# Side-chain substitutions in a minibinder against Conserved domain protein

The target is Conserved domain protein.

Target sequence: MKMAKETIYRYSLRTASNCWLGEVILTDSKEFFAMTDWGNFNYCWSIQEDIRKFILHLDEDYFSRKMFQSVSYQCSTKKMEDCCKRFASKVLPALKEAIKKELVNTEE

Starting binder sequence: NPPPIPVKVLGEIRTMSFAEVLAESRRIEPGSDYDAVVASLRREYAGDERGQLRHAARFLEIVSRAAQ

Modelled complex:
């Protein structure tokens, strides 16, 4: 029996000052997993395209709302919403840059 | 110390403590900065050790699926 390994894409993100920002994993099952200085989140999109290409086209507001949707039991709604906005503003740009570098290097 | 929880690792369910989850994660995925990860979990889930374990266990489950 042939069993295909699930492909994951792991990114160790750093800030412009070279400080650890977080660990992010994207999967072929369209999962997003993050452990970062700005929060820890898990989300799964119902999409058909490559999750890396999908992420590259997201805006921060949409991303923030999805992270907020993924947390249903935590602190006050306003505090959590602010955390998700902060997370998106710090992590999404860094993640997009890491994905872009990966895809460019693969094409060369 | 939170009680160990079931974690699916390399096709098997193992009941694992936080220390065991980190040790296995370090073995399967040595490239991550686990000191930084632990610091982030302690800060974000301050006073919620069960949440720390659950989130770390999710990481292990994901990297384990890729490693088989």
């Amino acid at each position: 029996m042939k069993m295909a390994k699930e492909t994951i894409y792991r990114y160790s993100l750093r800030t412009a000052s070279n400080c650890w920002l977080g660990e992010v994993i994207l999967t072929d099952s369209k999962e997003f997993f993050a452990m970062t200085d700005w929060g820890n989140f898990n989300y799964c999109w119902s999409i058909q395209e490559d999750i890396r290409k999908f992420i590259l086209h997201l805006d921060e507001d949409y991303f923030s709302r999805k992270m907020f949707q993924s947390v249903s039991y935590q602190c006050s709604t306003k505090k959590m919403e602010d955390c998700c906005k902060r997370f998106a503003s710090k992590v999404l740009p860094a993640l997009k840059e890491a994905i872009k570098k990966e895809l460019v290097n693969t094409e060369e | 110390n939170p009680p160990p929880i079931p974690v699916k690792v390399l096709g098997e369910i193992r009941t694992m403590s936080f220390a065991e989850v980190l040790a296995e994660s370090r073995r399967i995925e040595p490239g991550s900065d686990y000191d930084a990860v632990v610091a982030s979990l302690r800060r974000e889930y301050a006073g919620d050790e069960r949440g720390q374990l659950r989130h770390a266990a999710r990481f292990l489950e994901i990297v384990s699926r890729a490693a088989q």

All structures and binding outcomes here are computational predictions, and none has been measured.

## Helix 2 and helix 3

What does A to R at position 36, in the binder's helix 2, do to the starting design?

The variant ranks higher and becomes the parent, the design on which the next substitution is made. Both side chains pack on target W20, and binder D33 gains a backbone hydrogen bond to target E23. The longer arginine may cover the flat indole ring more fully.

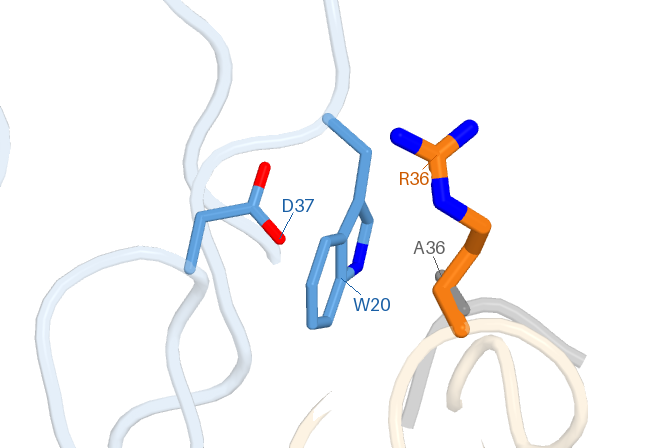
A to R at position 36, with the old side chain gray, the new one orange, and target W20 and D37 blue. Only one of the repeated predictions is pictured each time, with dashes for its possible hydrogen bonds; the discussion ignores those that don't recur across predictions.

Further along helix 2, what follows from R to Y at position 43?

Predicted affinity falls, so the parent stays. Binder R43 forms a salt bridge with target D37, which neutral tyrosine cannot reproduce. That loss is a likely cause, although the variant's placement is too uncertain to show new contacts.

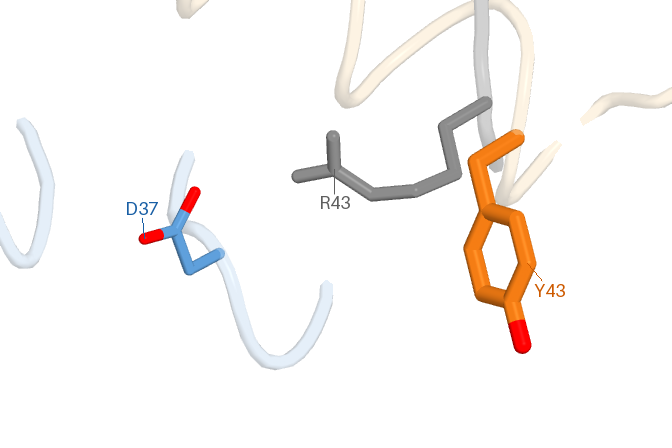
R to Y at position 43, with target D37.

How does A to I at position 56, in helix 3, fare?

Predicted binding is improved, and I56 is carried forward. Neither side chain touches the target consistently, so the contacts do not explain the gain.

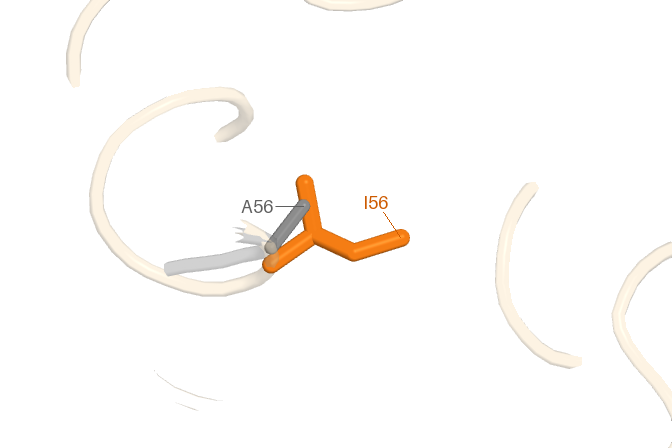
A to I at position 56, with no target residue near enough to draw.

What happens with F to Y at position 59, a turn along the same helix?

This variant ranks lower, and F59 stays. Both rings lie against target I25, F33 and M35. Since these partners are nonpolar, the added hydroxyl may lose water without finding a hydrogen bond in return.

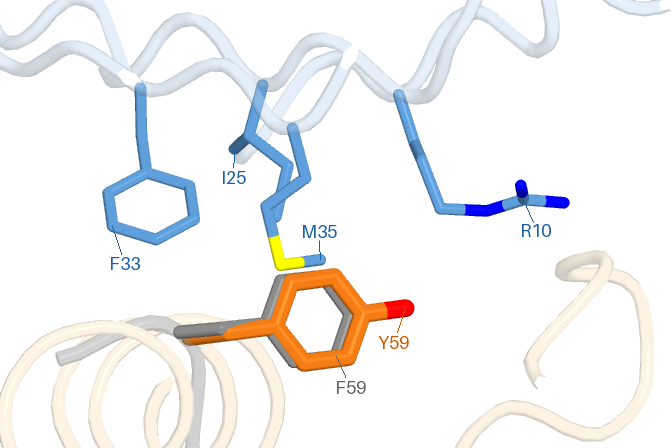
F to Y at position 59, with target R10, I25, F33 and M35.

## Around target R10 and W20

In the loop before helix 2, what is the effect of E to D at position 29?

Predicted binding is reduced, and the substitution is dropped. Binder E29 both packs against target R10 and forms a salt bridge with it. Aspartate, one methylene shorter, keeps only the bridge, suggesting that reach matters as well as charge.

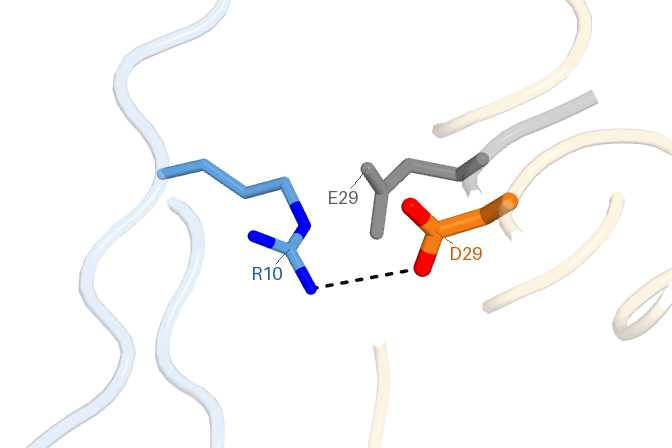
E to D at position 29, with target R10.

How does the design respond to V to W at position 37, in helix 2?

Predicted affinity falls sharply, so V37 remains. Tryptophan still contacts target W20 and M35, but its bulk seems to disturb the neighbouring loop. Binder S32 and D33 lose contacts with target E23, and binder E29 comes close to that like-charged residue. A new salt bridge from binder D33 to target R14 apparently cannot compensate.

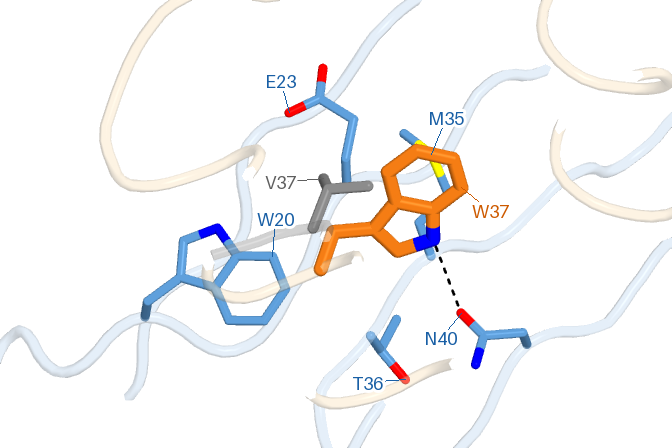
V to W at position 37, with target W20, E23, M35, T36 and N40.

What about S to I at position 40, in the same helix?

The variant ranks far lower and is discarded. Binder S40 rests on target W20 and hydrogen bonds to the backbone of target T36. With isoleucine, no reliable bound arrangement emerges, perhaps because the branched side chain needs more room than the site offers.

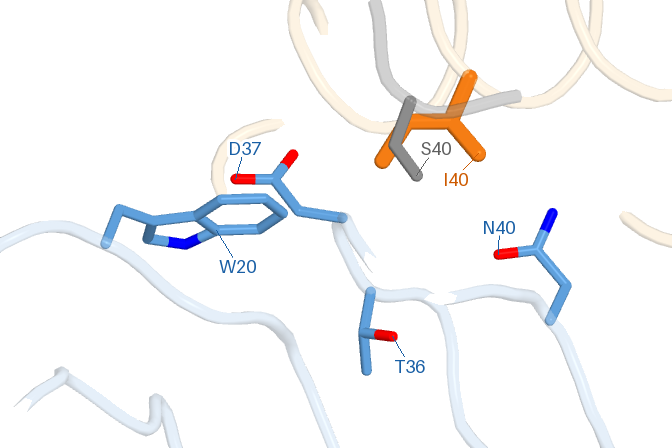
S to I at position 40, with target W20, T36, D37 and N40.

## The target's strands and their edges

What comes of I to T at position 62, in helix 3?

Predicted binding is greatly reduced, and the parent keeps I62, which packs on target I25 and F33. The threonine variant cannot be placed with confidence. A smaller, polar side chain probably covers this hydrophobic patch poorly.

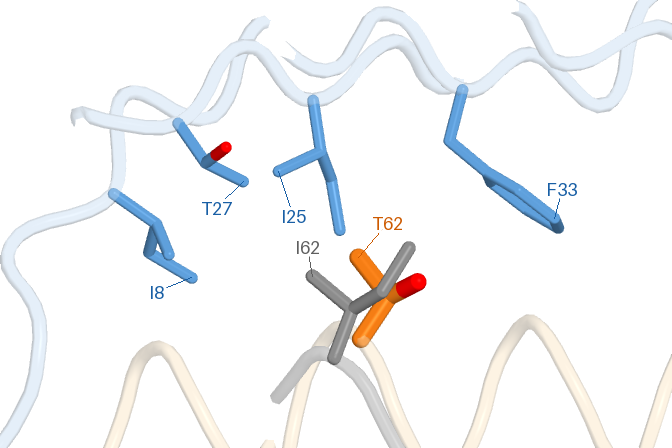
I to T at position 62, laid onto the parent's pose, with target I8, I25, T27 and F33.

How do S to L at position 32, in the loop, and F to L at position 59 perform together?

The pair ranks lower, and neither is kept. Binder L32 still touches target E23 but lacks serine's hydrogen bond to target R10. Binder L59 retains target F33 and M35 but loses I25. Elsewhere, binder V37 gains contact with target E23, while binder E44 and H55 lose target G39 and M35, respectively. Either substitution, or both, could be responsible.

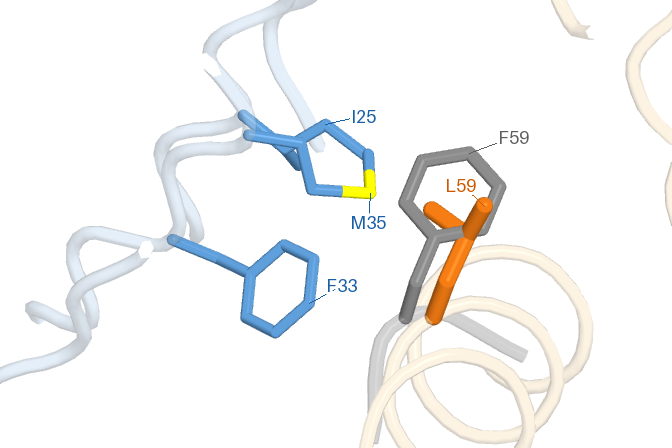
F to L at position 59, with target I25, F33 and M35.

What does I to E at position 62 do?

Predicted affinity falls steeply, leaving the parent as it is. The variant has no dependable modelled pose, but glutamate would bring a charge to where isoleucine meets target I25 and F33, near acidic target E31. Together with the threonine result, this suggests a need for a nonpolar side chain.

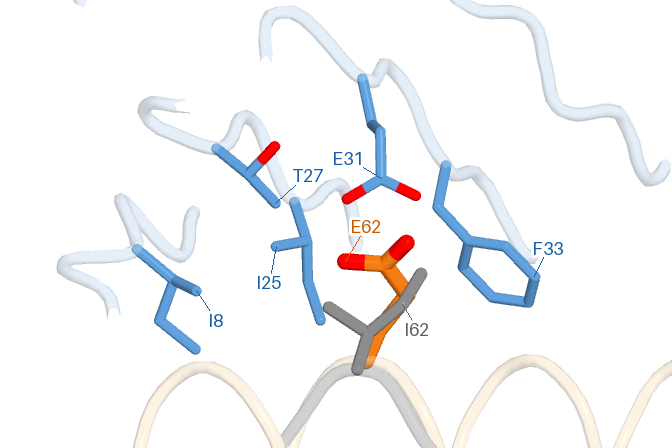
I to E at position 62, laid onto the parent's pose, with target I8, I25, T27, E31 and F33.

What if E to F at position 29 accompanies F to I at position 59?

The variant ranks far lower and is set aside, with its position on the target unresolved. Phenylalanine cannot replace the salt bridge from binder E29 to target R10, and isoleucine removes the ring that lies on target I25, F33 and M35. The two effects cannot be separated.

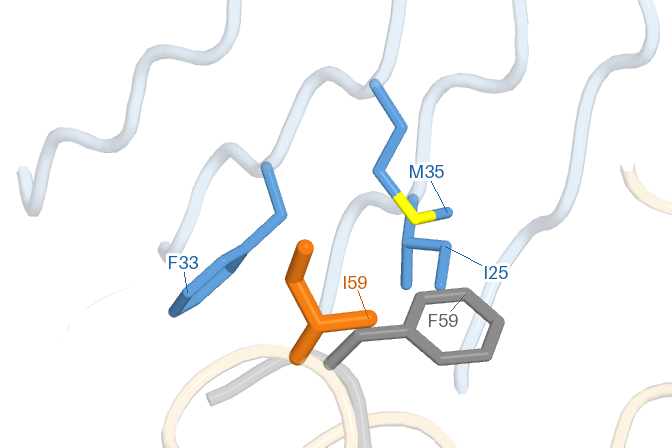
F to I at position 59, with target I25, F33 and M35.

How does R to N at position 43 fare alongside A to D at position 67, in helix 3?

Predicted binding is much reduced, and neither is adopted. Asparagine gives up the charge that pairs with target D37, while binder A67 only grazes target K5. The lost salt bridge would fit the earlier tyrosine result, but the new contacts are uncertain and binder D67 may also contribute.

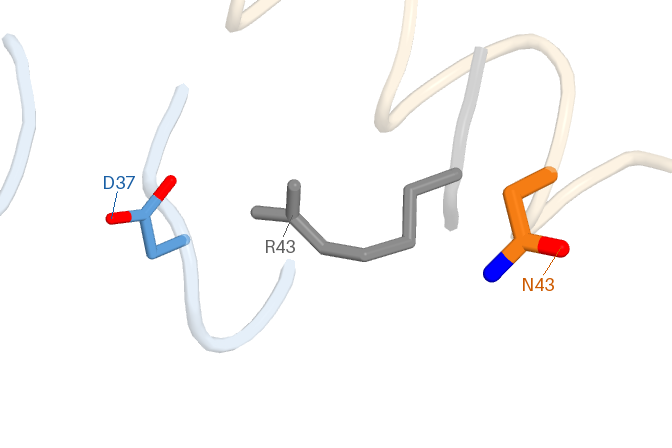
R to N at position 43, with target D37.

What results from S to T at position 32 with S to A at position 40?

Predicted affinity rises, and both enter the parent. Binder T32 preserves the hydrogen bond to target R10 and the packing on target E23. Binder A40 stays on target W20 without the hydrogen bond to target T36, so that bond appears dispensable. Binder I56 now reaches target M35, while binder D33 loses its contacts with target W20 and E23. Neither substitution can be credited alone.

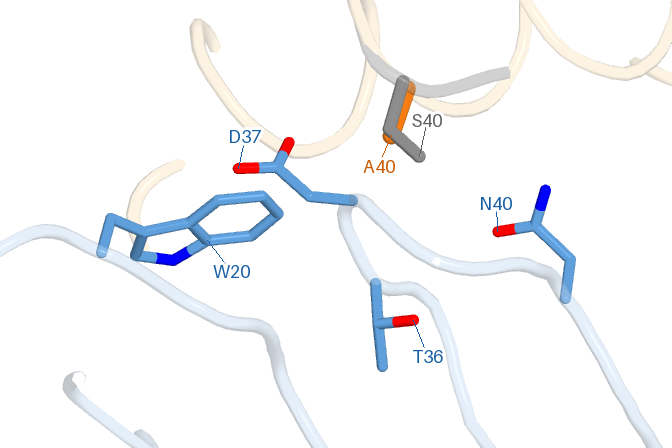
S to A at position 40, with target W20, T36, D37 and N40.

On this parent, what does F to L at position 59 do by itself?

It ranks far lower, and F59 is retained. Leucine again touches target F33 and M35 but misses I25. Binder T32 also loses its hydrogen bond to target R10, and binder I56 parts from target M35. The broad phenyl ring may therefore help seat the surrounding interface.

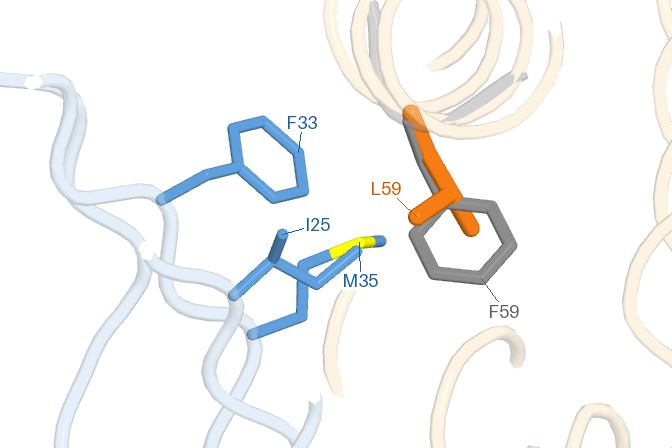
F to L at position 59, with target I25, F33 and M35.

## Helix 2 and the loop beyond it

What is the effect of A to R at position 46, in the loop between helices 2 and 3?

The variant ranks higher and takes over as parent. Neither residue makes a lasting contact with the target, which leaves the reason open.

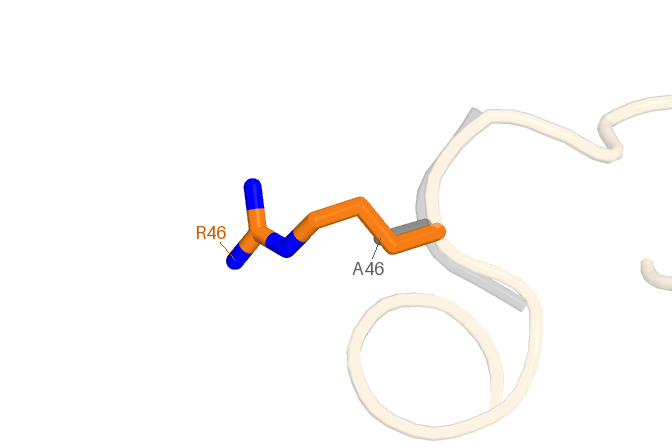
A to R at position 46, with no target residue close enough to show.

Back in helix 2, what happens with R to W at position 36?

Predicted affinity falls, so R36 stays. Tryptophan keeps the contact with target W20 and adds target G22, M35 and T36. However, binder E29, T32 and V37 stop packing on target R10, E23 and W20, respectively. The bulky ring seems to gain its contacts at its neighbours' expense.

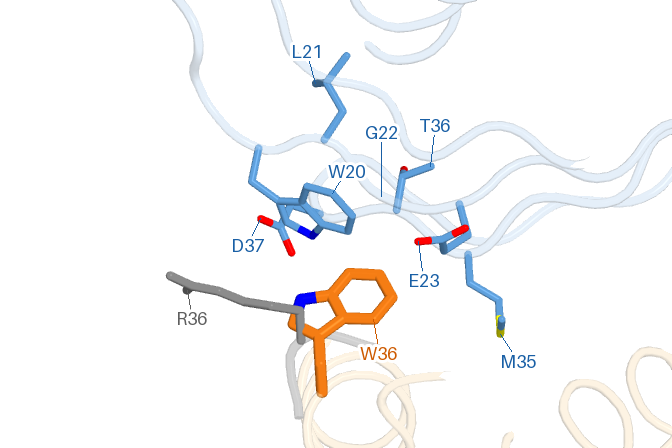
R to W at position 36, with target residues including W20, G22, M35 and T36.

How does R to K at position 36 compare?

Predicted binding is essentially unchanged, and the parent keeps arginine. Lysine also lies on target W20, and a hydrogen bond appears between the backbones of binder R65 and target E6. Either long, flexible, positive side chain seems to suit the indole.

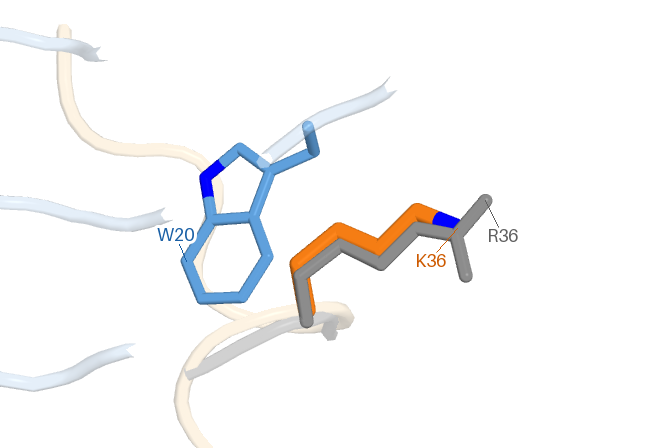
R to K at position 36, with target W20.

## The whole interface

The best design ranks far higher than the start and has a confidently predicted interface. It carries S to T at position 32, A to R at position 36, S to A at position 40, A to R at position 46 and A to I at position 56.

Final binder sequence: NPPPIPVKVLGEIRTMSFAEVLAESRRIEPGTDYDRVVAALRREYRGDERGQLRHIARFLEIVSRAAQ

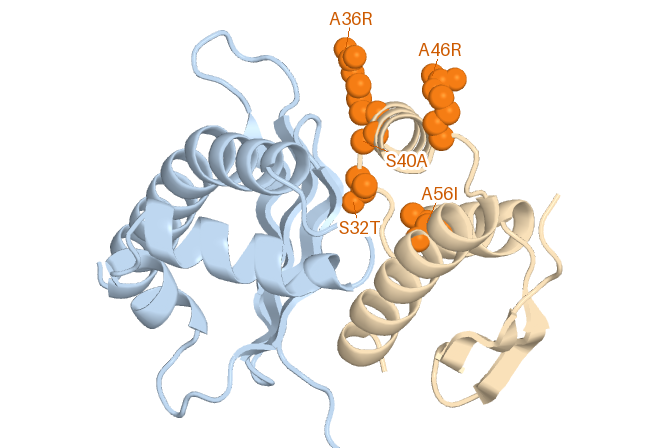
The final complex, with the target pale blue, the binder pale orange, and side chains that differ from the start as orange spheres.

The predictions favor nonpolar cover for target I25, F33 and M35, supplied by phenylalanine at binder position 59 and isoleucine at 62. Isoleucine at 56 and arginine at 46 are also favored, though contacts do not explain their original gains. Around target W20, the preference is for arginine or lysine at binder position 36, compact valine at 37 and a small residue at 40.

At the edges, the predictions favor binder E29 and a hydroxyl side chain at 32 facing target R10, and binder R43 facing target D37. Binder H55, R58 and R65 also contact the target, but no variant tests them.

The predictions disfavor polar groups on the hydrophobic patch, leucine in place of the ring at binder position 59, shortening or neutralizing the salt-bridging side chains at 29 and 43, tryptophan at 36 or 37, and a bulky residue at 40.